# Antibody Fv variants against a bacterial glutaredoxin

Target, bacterial glutaredoxin: MDLDVKMLGPGCRKCIEITNSIRQVIEENKIKAQIEQISSIDEIAEFGVLSTPAIVIGGDVKCVGRVPDRSEILSWLKKR

Starting Fv, numbered sequentially along each chain: VH: EVTLKESGPALVKPTQTLTLTCTFSGFSMTDTSMAVGWIRQPPGKALEWLANIFGNDDEAYNPSLKNRLTISKDTSKNQVVLTMTNMDPVDTATYYCARLGLRDNNVWGQGTMVTVSS VL: DIQMTQSPSSLSASVGDRVTITCLASEDIYGILAWYQQKPGKAPKLLIYAASRLDSGVPSRFSGSGSGTDYTLTISSLQPEDFATYYCQQALDNTITFGGGTKVEIK

Modelled complex:
Amino acid sequence: MDLDVKMLGPGCRKCIEITNSIRQVIEENKIKAQIEQISSIDEIAEFGVLSTPAIVIGGDVKCVGRVPDRSEILSWLKKR
Amino acid sequence: EVTLKESGPALVKPTQTLTLTCTFSGFSMTDTSMAVGWIRQPPGKALEWLANIFGNDDEAYNPSLKNRLTISKDTSKNQVVLTMTNMDPVDTATYYCARLGLRDNNVWGQGTMVTVSS
Amino acid sequence: DIQMTQSPSSLSASVGDRVTITCLASEDIYGILAWYQQKPGKAPKLLIYAASRLDSGVPSRFSGSGSGTDYTLTISSLQPEDFATYYCQQALDNTITFGGGTKVEIK
């Protein structure tokens, strides 16, 4: 089963940057994952996050309000 | 019921370091989606955010005060601690701790007044 | 660093009046905006989050609107318990900025 990656953000420039970074890490490391963009402010609020952008992987909120390093992204995608 | 309570000195001398403790109950610091943070309010003035700490230990600081602030948590004691260095009379304010979230996850302490004076 | 400019800084109104308070952000905050009410000697209370969604238990006379940089809090019919100071707050990019506040006083 592919990992579920949700990017919570209203389409800001940082949101696009994070999405591209996650996509690159997935592709470079041959990880089976799918990315969903959640841009509706109402849907974002239902996740209960304080700020955006926010990253949810496998149902877990991984970070809020910051742009993660590629090494962090890799560690979240390879979690064992 | 969720509660938070601030504790620390009521009076601090200029140049001293302020240490404030937020003791909370009714939740644990395990959820990265929300934060416990500190906000201050000088008498008769606007609210000013100081710092947040999240369940994953991420920290965020007000950029204008970042070099004076340290936030930390002790999960076993249900405490969040703020340290602010080099206090000045302009730092006289009520200091609040709060769980900063949406809906039922937005809960504030009563605040503690800190006066910075010789 | 996102600045929030709140206006007016104070206003006088009567019970039953329609009250409008505005906040301008220095850049787009994408609706990541909250409104708080604060009474003297008390901690702030969340009224509205996500620009327009009422917090639990908040009376329907409160409403929020806006997008981009321009946001508005409206009290459709002011009640005696609504005389307070109101703050807007943005939380984009994990930094928090409050507006300067609007004191609503009895005329």
């Amino acid at each position: 089963m592919d990992l579920d990656v949700k990017m919570l953000g209203p389409g800001c420039r940082k949101c696009i940057e994070i999405t591209n970074s996650i996509r690159q890490v997935i592709e470079e490391n041959k990880i089976k994952a799918q990315i969903e963009q959640i841009s509706s402010i109402d849907e974002i609020a239902e996740f209960g996050v304080l700020s955006t952008p926010a990253i949810v992987i496998g149902g877990d909120v991984k970070c809020v309000g910051r742009v993660p390093d590629r090494s962090e992204i890799l560690s979240w995608l390879k979690k064992r | 019921e969720v509660t938070l309570k601030e504790s620390g000195p009521a009076l601090v001398k200029p140049t001293q370091t302020l240490t404030l403790t937020c003791t909370f109950s009714g939740f644990s610091m395990t959820d990265t989606s929300m934060a416990v943070g500190w906000i201050r309010q000088p008498p008769g003035k606007a609210l000013e955010w100081l710092a947040n700490i999240f369940g994953n230990d991420d920290e965020a600081y007000n950029p204008s005060l970042k070099n004076r602030l340290t936030i930390s948590k002790d999960t076993s004691k249900n405490q969040v601690v703020l340290t602010m260095t080099n206090m000045d009379p302009v730092d006289t304010a009520t200091y609040y701790c709060a769980r900063l979230g949406l809906r039922d996850n937005n809960v504030w302490g009563q605040g503690t007044m800190v006066t910075v004076s010789s | 660093d996102i600045q929030m400019t709140q206006s007016p800084s104070s206003l006088s109104a009567s019970v039953g009046d329609r009250v409008t308070i505005t906040c301008l952000a220095s850049e787009d905050i994408y609706g990541i905006l909250a409104w708080y009410q604060q009474k003297p000697g008390k901690a702030p209370k969340l009224l509205i989050y996500a620009a327009s969604r009422l917090d639990s238990g908040v009376p329907s006379r409160f409403s929020g609107s806006g997008s981009g940089t321009d946001y508005t809090l409206t009290i459709s019919s002011l009640q005696p318990e609504d005389f307070a100071t109101y703050y807007c707050q943005q939380a984009l990019d994990n930094t928090i900025t409050f507006g300067g506040g609007t004191k609503v006083e009895i005329k």

All structures, and all effects of mutations on binding, were computed rather than measured.

## Light CDR3 and the surrounding loops

The first candidate combined heavy N56S with light D93G. Heavy Asn56 had hydrogen-bonded to the backbone of target Lys62, while light Asp93 had formed a salt bridge with target Lys14 and backbone hydrogen bonds with Ser51 and Thr52. It scored level with the start, which remained the working design. The serine only grazed the target, and the glycine kept just the backbone bonds, suggesting that both original side chains were dispensable.

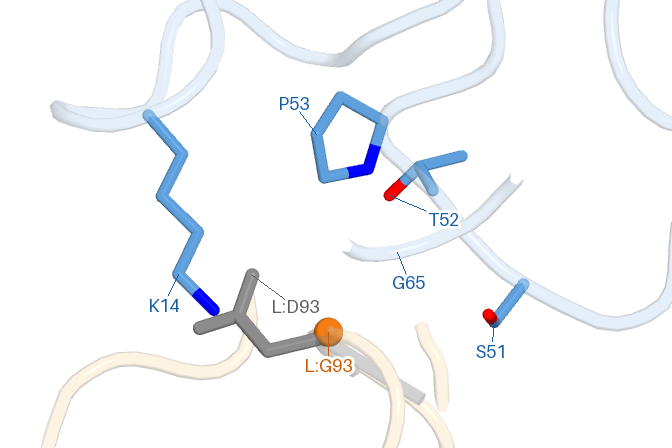
Light D93G near target Lys14, Ser51 and Thr52, with the old side chain gray, the new residue orange and the target blue. In every panel, a dashed line is a polar contact in that particular model; only those that persist from model to model count as bonds in the text.

Light Y30H and D93N replaced a tyrosine lying against target Pro10 and Cys12 and the aspartate paired with Lys14. The result was essentially a tie. Light His30 retained the proline contact, and light Asn93 still touched the lysine and kept its backbone bonds, which probably mattered more than charge.

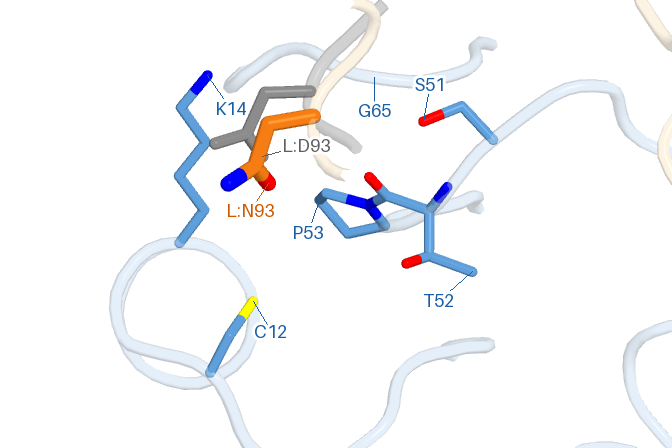
Light D93N beside target Lys14, Ser51 and Thr52.

Heavy T32L and A35I enlarged residues that had, respectively, rested on target Val61 and brushed Leu50. This candidate scored below the working design. Neither new side chain packed well, and heavy Phe54 and Leu100 lost contact with target Leu50. The added bulk may have disturbed the hydrophobic cluster around that leucine.

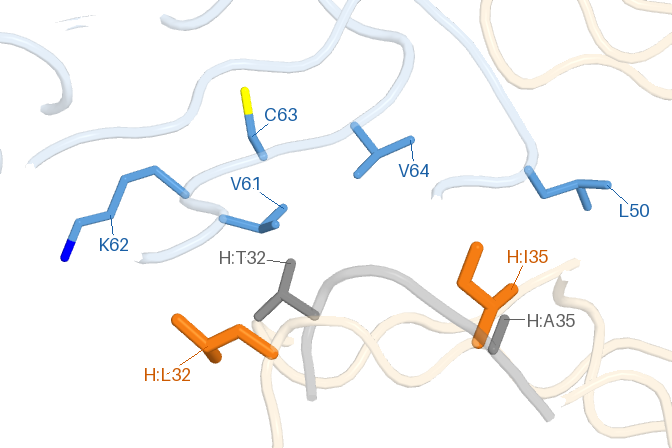
Heavy T32L and A35I with target Leu50 and Val61.

Light R53K and D93T altered the salt-bridge partners of target Asp42 and Lys14. The pair scored on a par with the working design. Lysine preserved the bridge to target Asp42, whereas threonine kept only a backbone bond to Ser51. A new bond from light Asn94 to the target Val64 backbone may have compensated.

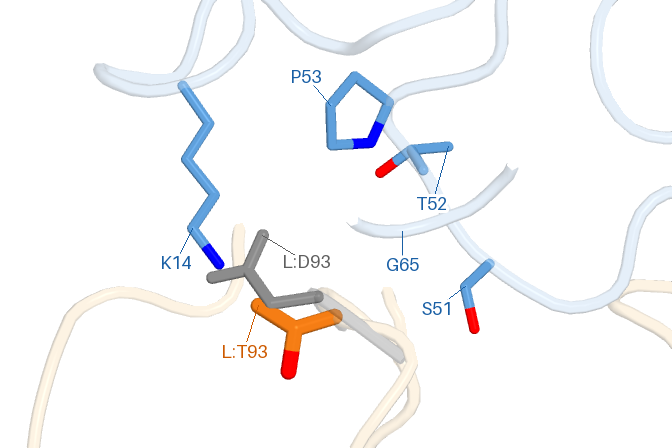
Light D93T near target Lys14, Ser51 and Thr52.

Heavy T32R and light N94L changed residues in contact with target Val61 and Gly65, respectively, and scored below the working design. Light Leu94 reached target Gly65 and Arg66. Heavy Arg32 paired with target Asp60 but also approached the positive Lys62, and heavy Leu100 left target Leu50. Repulsion and lost packing plausibly outweighed the new salt bridge.

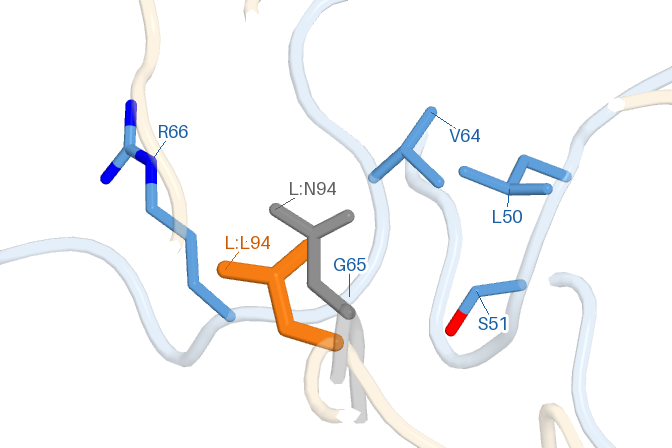
Light N94L beside target Gly65 and Arg66.

Heavy S33D replaced a serine that skimmed target residues 47–49 and Val61, and light Y49N removed a framework ring from target Ala45. Together they scored below the working design. Heavy Asp33 met target Val61, but light Asn49 found no stable partner, and the salt bridges to target Asp42 and Lys14 disappeared. These light-chain losses may explain the decline.

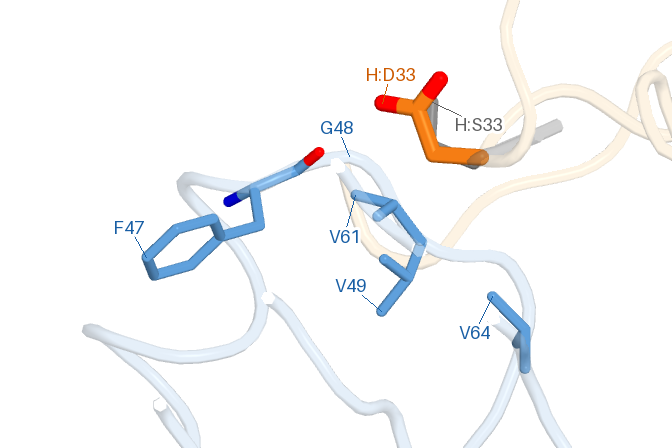
Heavy S33D with target Phe47, Gly48, Val49 and Val61.

Heavy L100F and light D93W put aromatic rings at the positions contacting target Leu50 and Lys14. Little changed in the ranking. Heavy Phe100 still covered the leucine, while light Trp93 lay against target Lys14 and Pro53 but lost the Thr52 bond. New packing seemingly balanced the lost polar contacts.

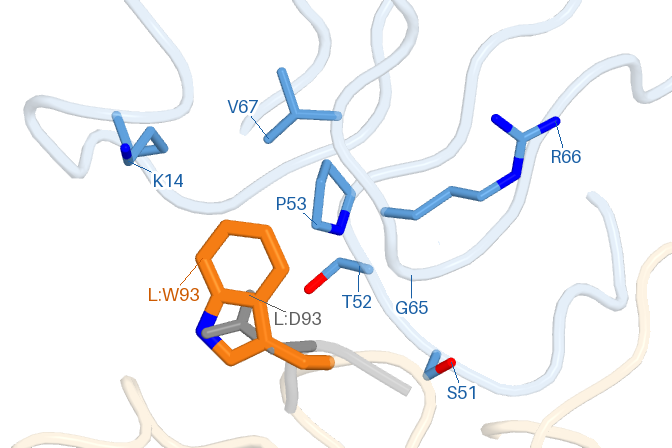
Light D93W near target Lys14, Ser51 and Pro53.

Heavy L102I changed a leucine touching target Ala45, and light D93H replaced the aspartate engaging target Lys14, Ser51 and Thr52. This candidate scored above the start and became the working design. Heavy Ile102 additionally reached target Gly48. Light His93 fitted against target Cys12 and Lys14 while hydrogen-bonding to Ser51 and Thr52. Broader packing with hydrogen bonding retained probably helped, although neither mutation was isolated.

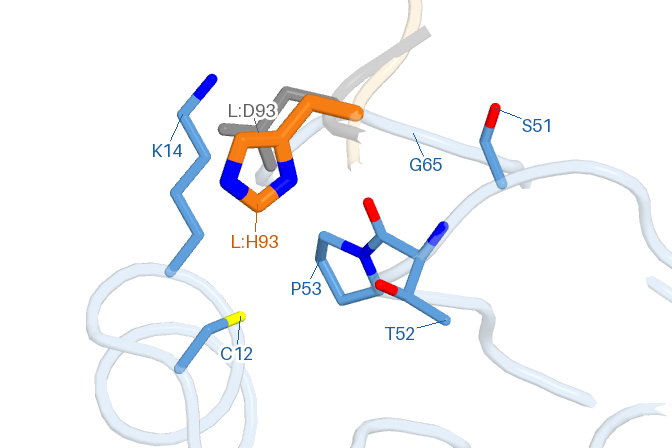
Light D93H with target Cys12, Lys14, Ser51 and Thr52.

## Around target Leu50 and residues 61–66

Heavy D58W removed the salt-bridge partner of target Arg66, and light A91Q enlarged a residue whose backbone bonded to target Ser51. The candidate scored far below the working design. Heavy Trp58 spread over target Val64, Gly65 and Arg66, and light Gln91 bonded to the target Leu50 backbone instead. Packing may have been a poor substitute for charge pairing, or the larger residues may have shifted neighbouring loops.

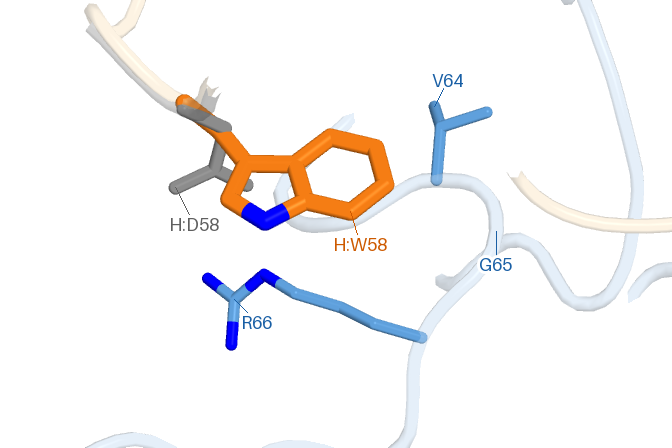
Heavy D58W beside target Val64, Gly65 and Arg66.

Heavy T32S and S33G trimmed neighbours that both touched target Val61; the threonine also bonded to its backbone and contacted Lys62 and Cys63. They scored far below the working design. Both replacements made only glancing contact, and light His93 lost its hold on target Cys12 and Thr52. Smaller side chains and glycine's flexibility probably loosened the fit.

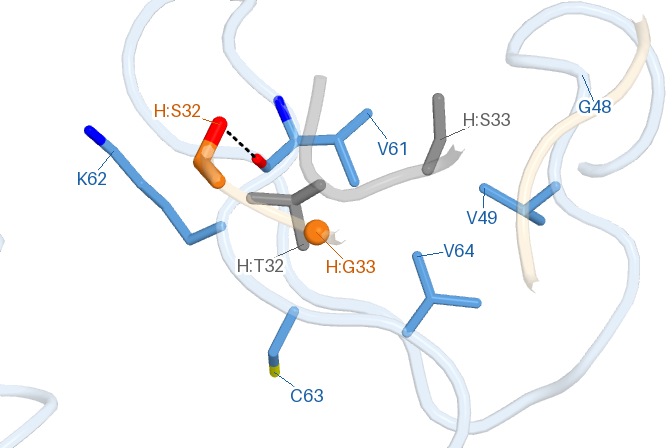
Heavy T32S and S33G near target Val61, Lys62 and Cys63.

Light R53K and H93T replaced an arginine then bridging target Asp42 and Glu46 and the histidine lying against Cys12 and Lys14. This combination scored below the working design. Lysine kept only the bridge to target Asp42, and threonine only the Ser51 bond. The same residues had been neutral in the starting background, suggesting that there was now more to lose.

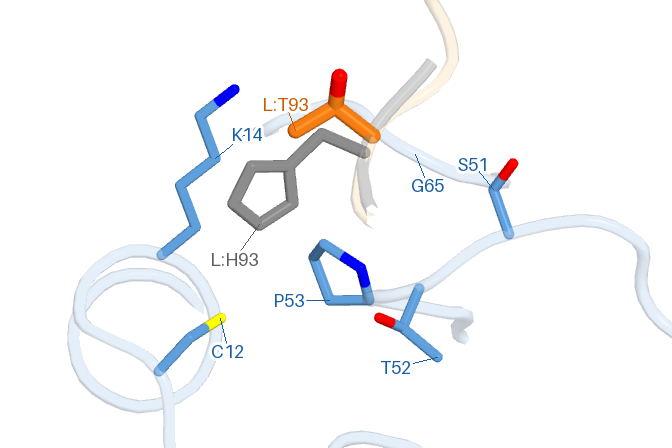
Light H93T with target Cys12, Lys14, Ser51 and Thr52.

Light A91S and I96L changed the alanine bonded to target Ser51 and an isoleucine without a consistent target contact. The pair scored above the working design and was carried forward. Both new residues packed against target Leu50, and light Ser91 also bonded to its backbone while keeping the bond to target Ser51. Closer enclosure of this hydrophobic side chain was the likely benefit.

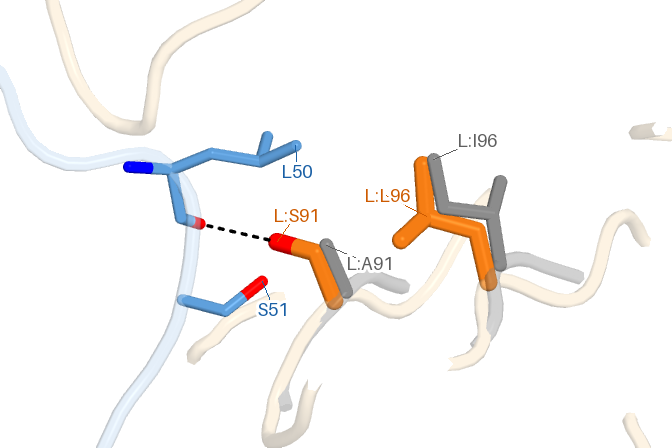
Light A91S and I96L beside target Leu50 and Ser51.

## The Pro10 loop and the interface edges

Heavy S33R replaced a serine loosely adjoining target residues 47–49 and Val61, and light L92F changed a leucine whose backbone bonded to target Thr52. The candidate scored about even with the working design and was not retained. Heavy Arg33 bonded to the target Phe47 backbone, and light Phe92 reached target Pro10 and Cys12. Light Ile32 and His93 lost those same partners, so packing was apparently just redistributed.

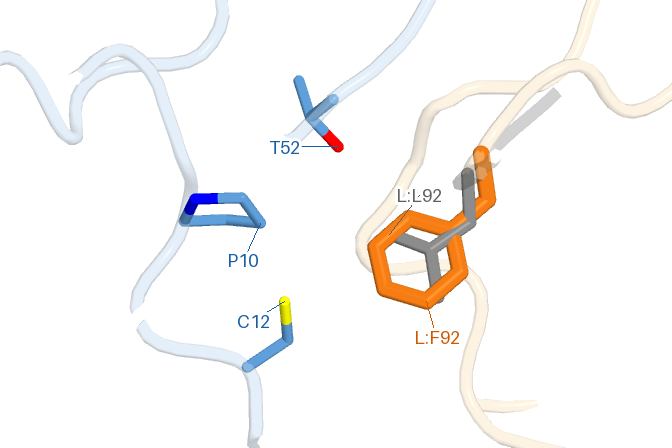
Light L92F near target Pro10, Cys12 and Thr52.

Heavy D58S and light N94H altered the aspartate holding target Arg66 and the Val64 backbone, and the asparagine against Gly65. This pair scored far below the working design. Light His94 added a bond to target Gly65, but heavy Ser58 offered target Arg66 only a hydrogen bond, and heavy Phe54 left target Leu50. As with heavy D58W, the missing salt bridge was a plausible cause.

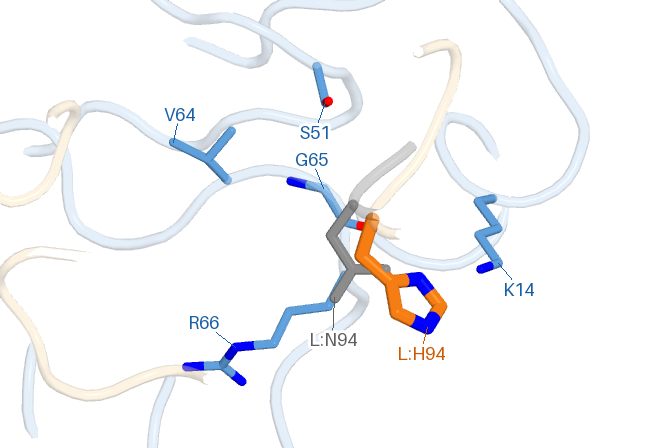
Light N94H with target Val64, Gly65 and Arg66.

Heavy S33R, at the loose contact near target Val61, was next paired with light Y30R, which removed the ring lying on target Pro10 and Cys12. The candidate scored far below the working design. Heavy Arg33 touched target Val61, while light Arg30 engaged target Pro10 but not Cys12. Because heavy S33R had been tolerated with another partner, loss of the aromatic ring was the likelier cause.

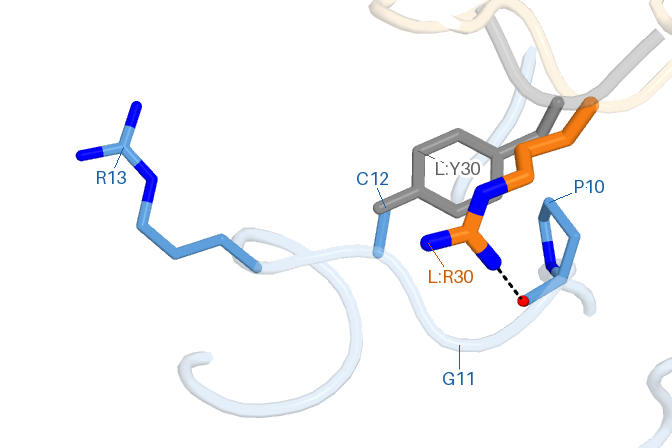
Light Y30R beside target Pro10, Gly11, Cys12 and Arg13.

Heavy T32N and light H93N replaced the threonine on target Val61 and the histidine on Cys12 and Lys14. Their combination scored below the working design. Heavy Asn32 reproduced the threonine's contacts, but light Asn93 did not reach target Cys12. That gap, with hydrogen bonds lost at heavy Asn56, heavy Asp58 and light Leu92, may have outweighed new contacts around target Val49.

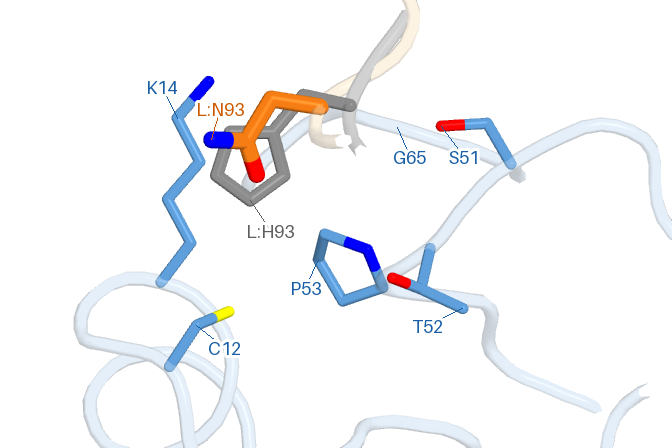
Light H93N near target Cys12, Lys14, Ser51 and Thr52.

## Heavy CDR2 and CDR3

Heavy N56H and G101R changed an asparagine bonded to the backbones of target Val61 and Lys62 and a glycine that grazed target residues 48–50. Scoring above the working design, this candidate replaced it. Heavy His56 lay along the target strand from Val61 to Val64, whereas heavy Arg101 still made little contact. The ring's packing offered a possible explanation, but an indirect contribution from arginine could not be excluded.

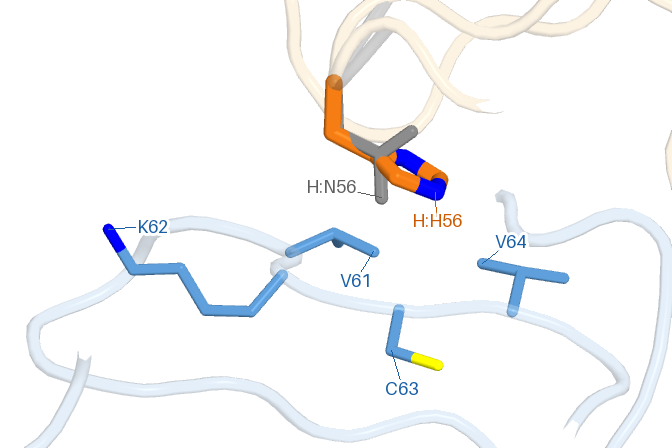
Heavy N56H with target Val61, Lys62, Cys63 and Val64.

Heavy I102L restored leucine at a position contacting target Ala45, Val49, Leu50 and Ser51, and light N94D changed the asparagine against target Gly65. The candidate scored level with the working design, which was kept. Heavy Leu102 shifted its packing toward target Ile44, and both residues retained their backbone hydrogen bonds, probably explaining the tolerance. This also hinted that light His93 had contributed more than heavy Ile102 to their earlier joint gain.

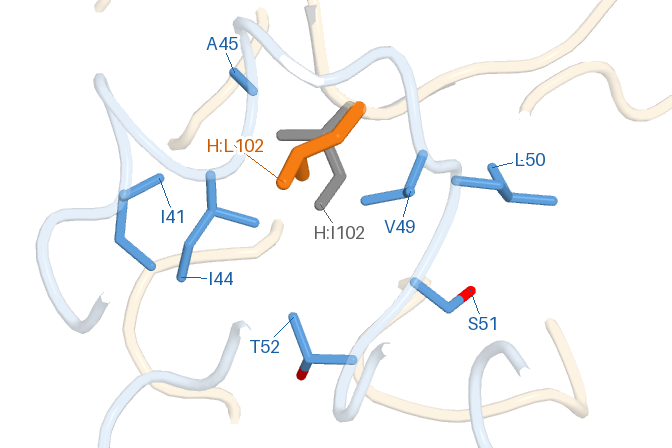
Heavy I102L beside target Ile44, Ala45, Val49 and Leu50.

## The interface as a whole

The best design carried heavy N56H, G101R and L102I with light A91S, D93H and I96L. It scored far above the start, and its interface was predicted with confidence.

Final Fv: VH: EVTLKESGPALVKPTQTLTLTCTFSGFSMTDTSMAVGWIRQPPGKALEWLANIFGHDDEAYNPSLKNRLTISKDTSKNQVVLTMTNMDPVDTATYYCARLRIRDNNVWGQGTMVTVSS VL: DIQMTQSPSSLSASVGDRVTITCLASEDIYGILAWYQQKPGKAPKLLIYAASRLDSGVPSRFSGSGSGTDYTLTISSLQPEDFATYYCQQSLHNTLTFGGGTKVEIK

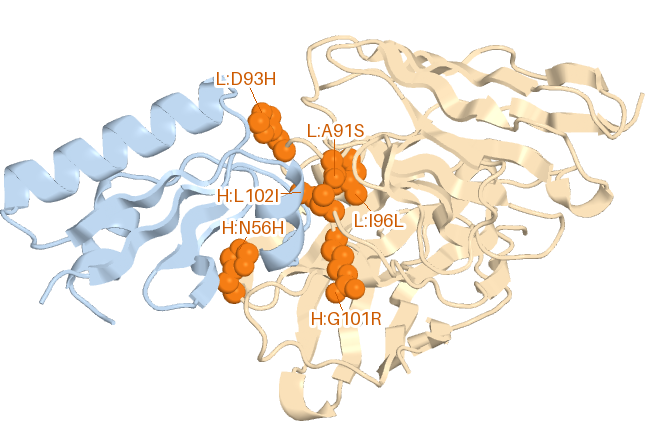
The final complex, with the target pale blue, the binder pale orange and side chains differing from the start as orange spheres.

The predictions favored a closely fitted, largely hydrophobic enclosure for target Leu50, formed by heavy Ala35, Phe54, Leu100 and Ile102 with light Ser91 and Leu96. Phenylalanine at heavy 100 and leucine at heavy 102 were tolerated. Along target residues 61–66, the preferred combination was threonine at heavy 32, histidine at heavy 56 and a negative charge at heavy 58 facing target Arg66. Near target Pro10, Cys12 and Lys14, it was the rings of light Tyr30 and His93, with the light CDR3 backbone bonding to target Ser51, Thr52 and Gly65.

Since mutations came in pairs, individual liabilities remained inferences. The predictions argued most strongly against replacing heavy Asp58, shrinking heavy 32 and 33 together, or exchanging light Tyr30 for arginine. They also disfavored added bulk at heavy 32 and 35, and new contacts gained at the expense of packing around target Leu50.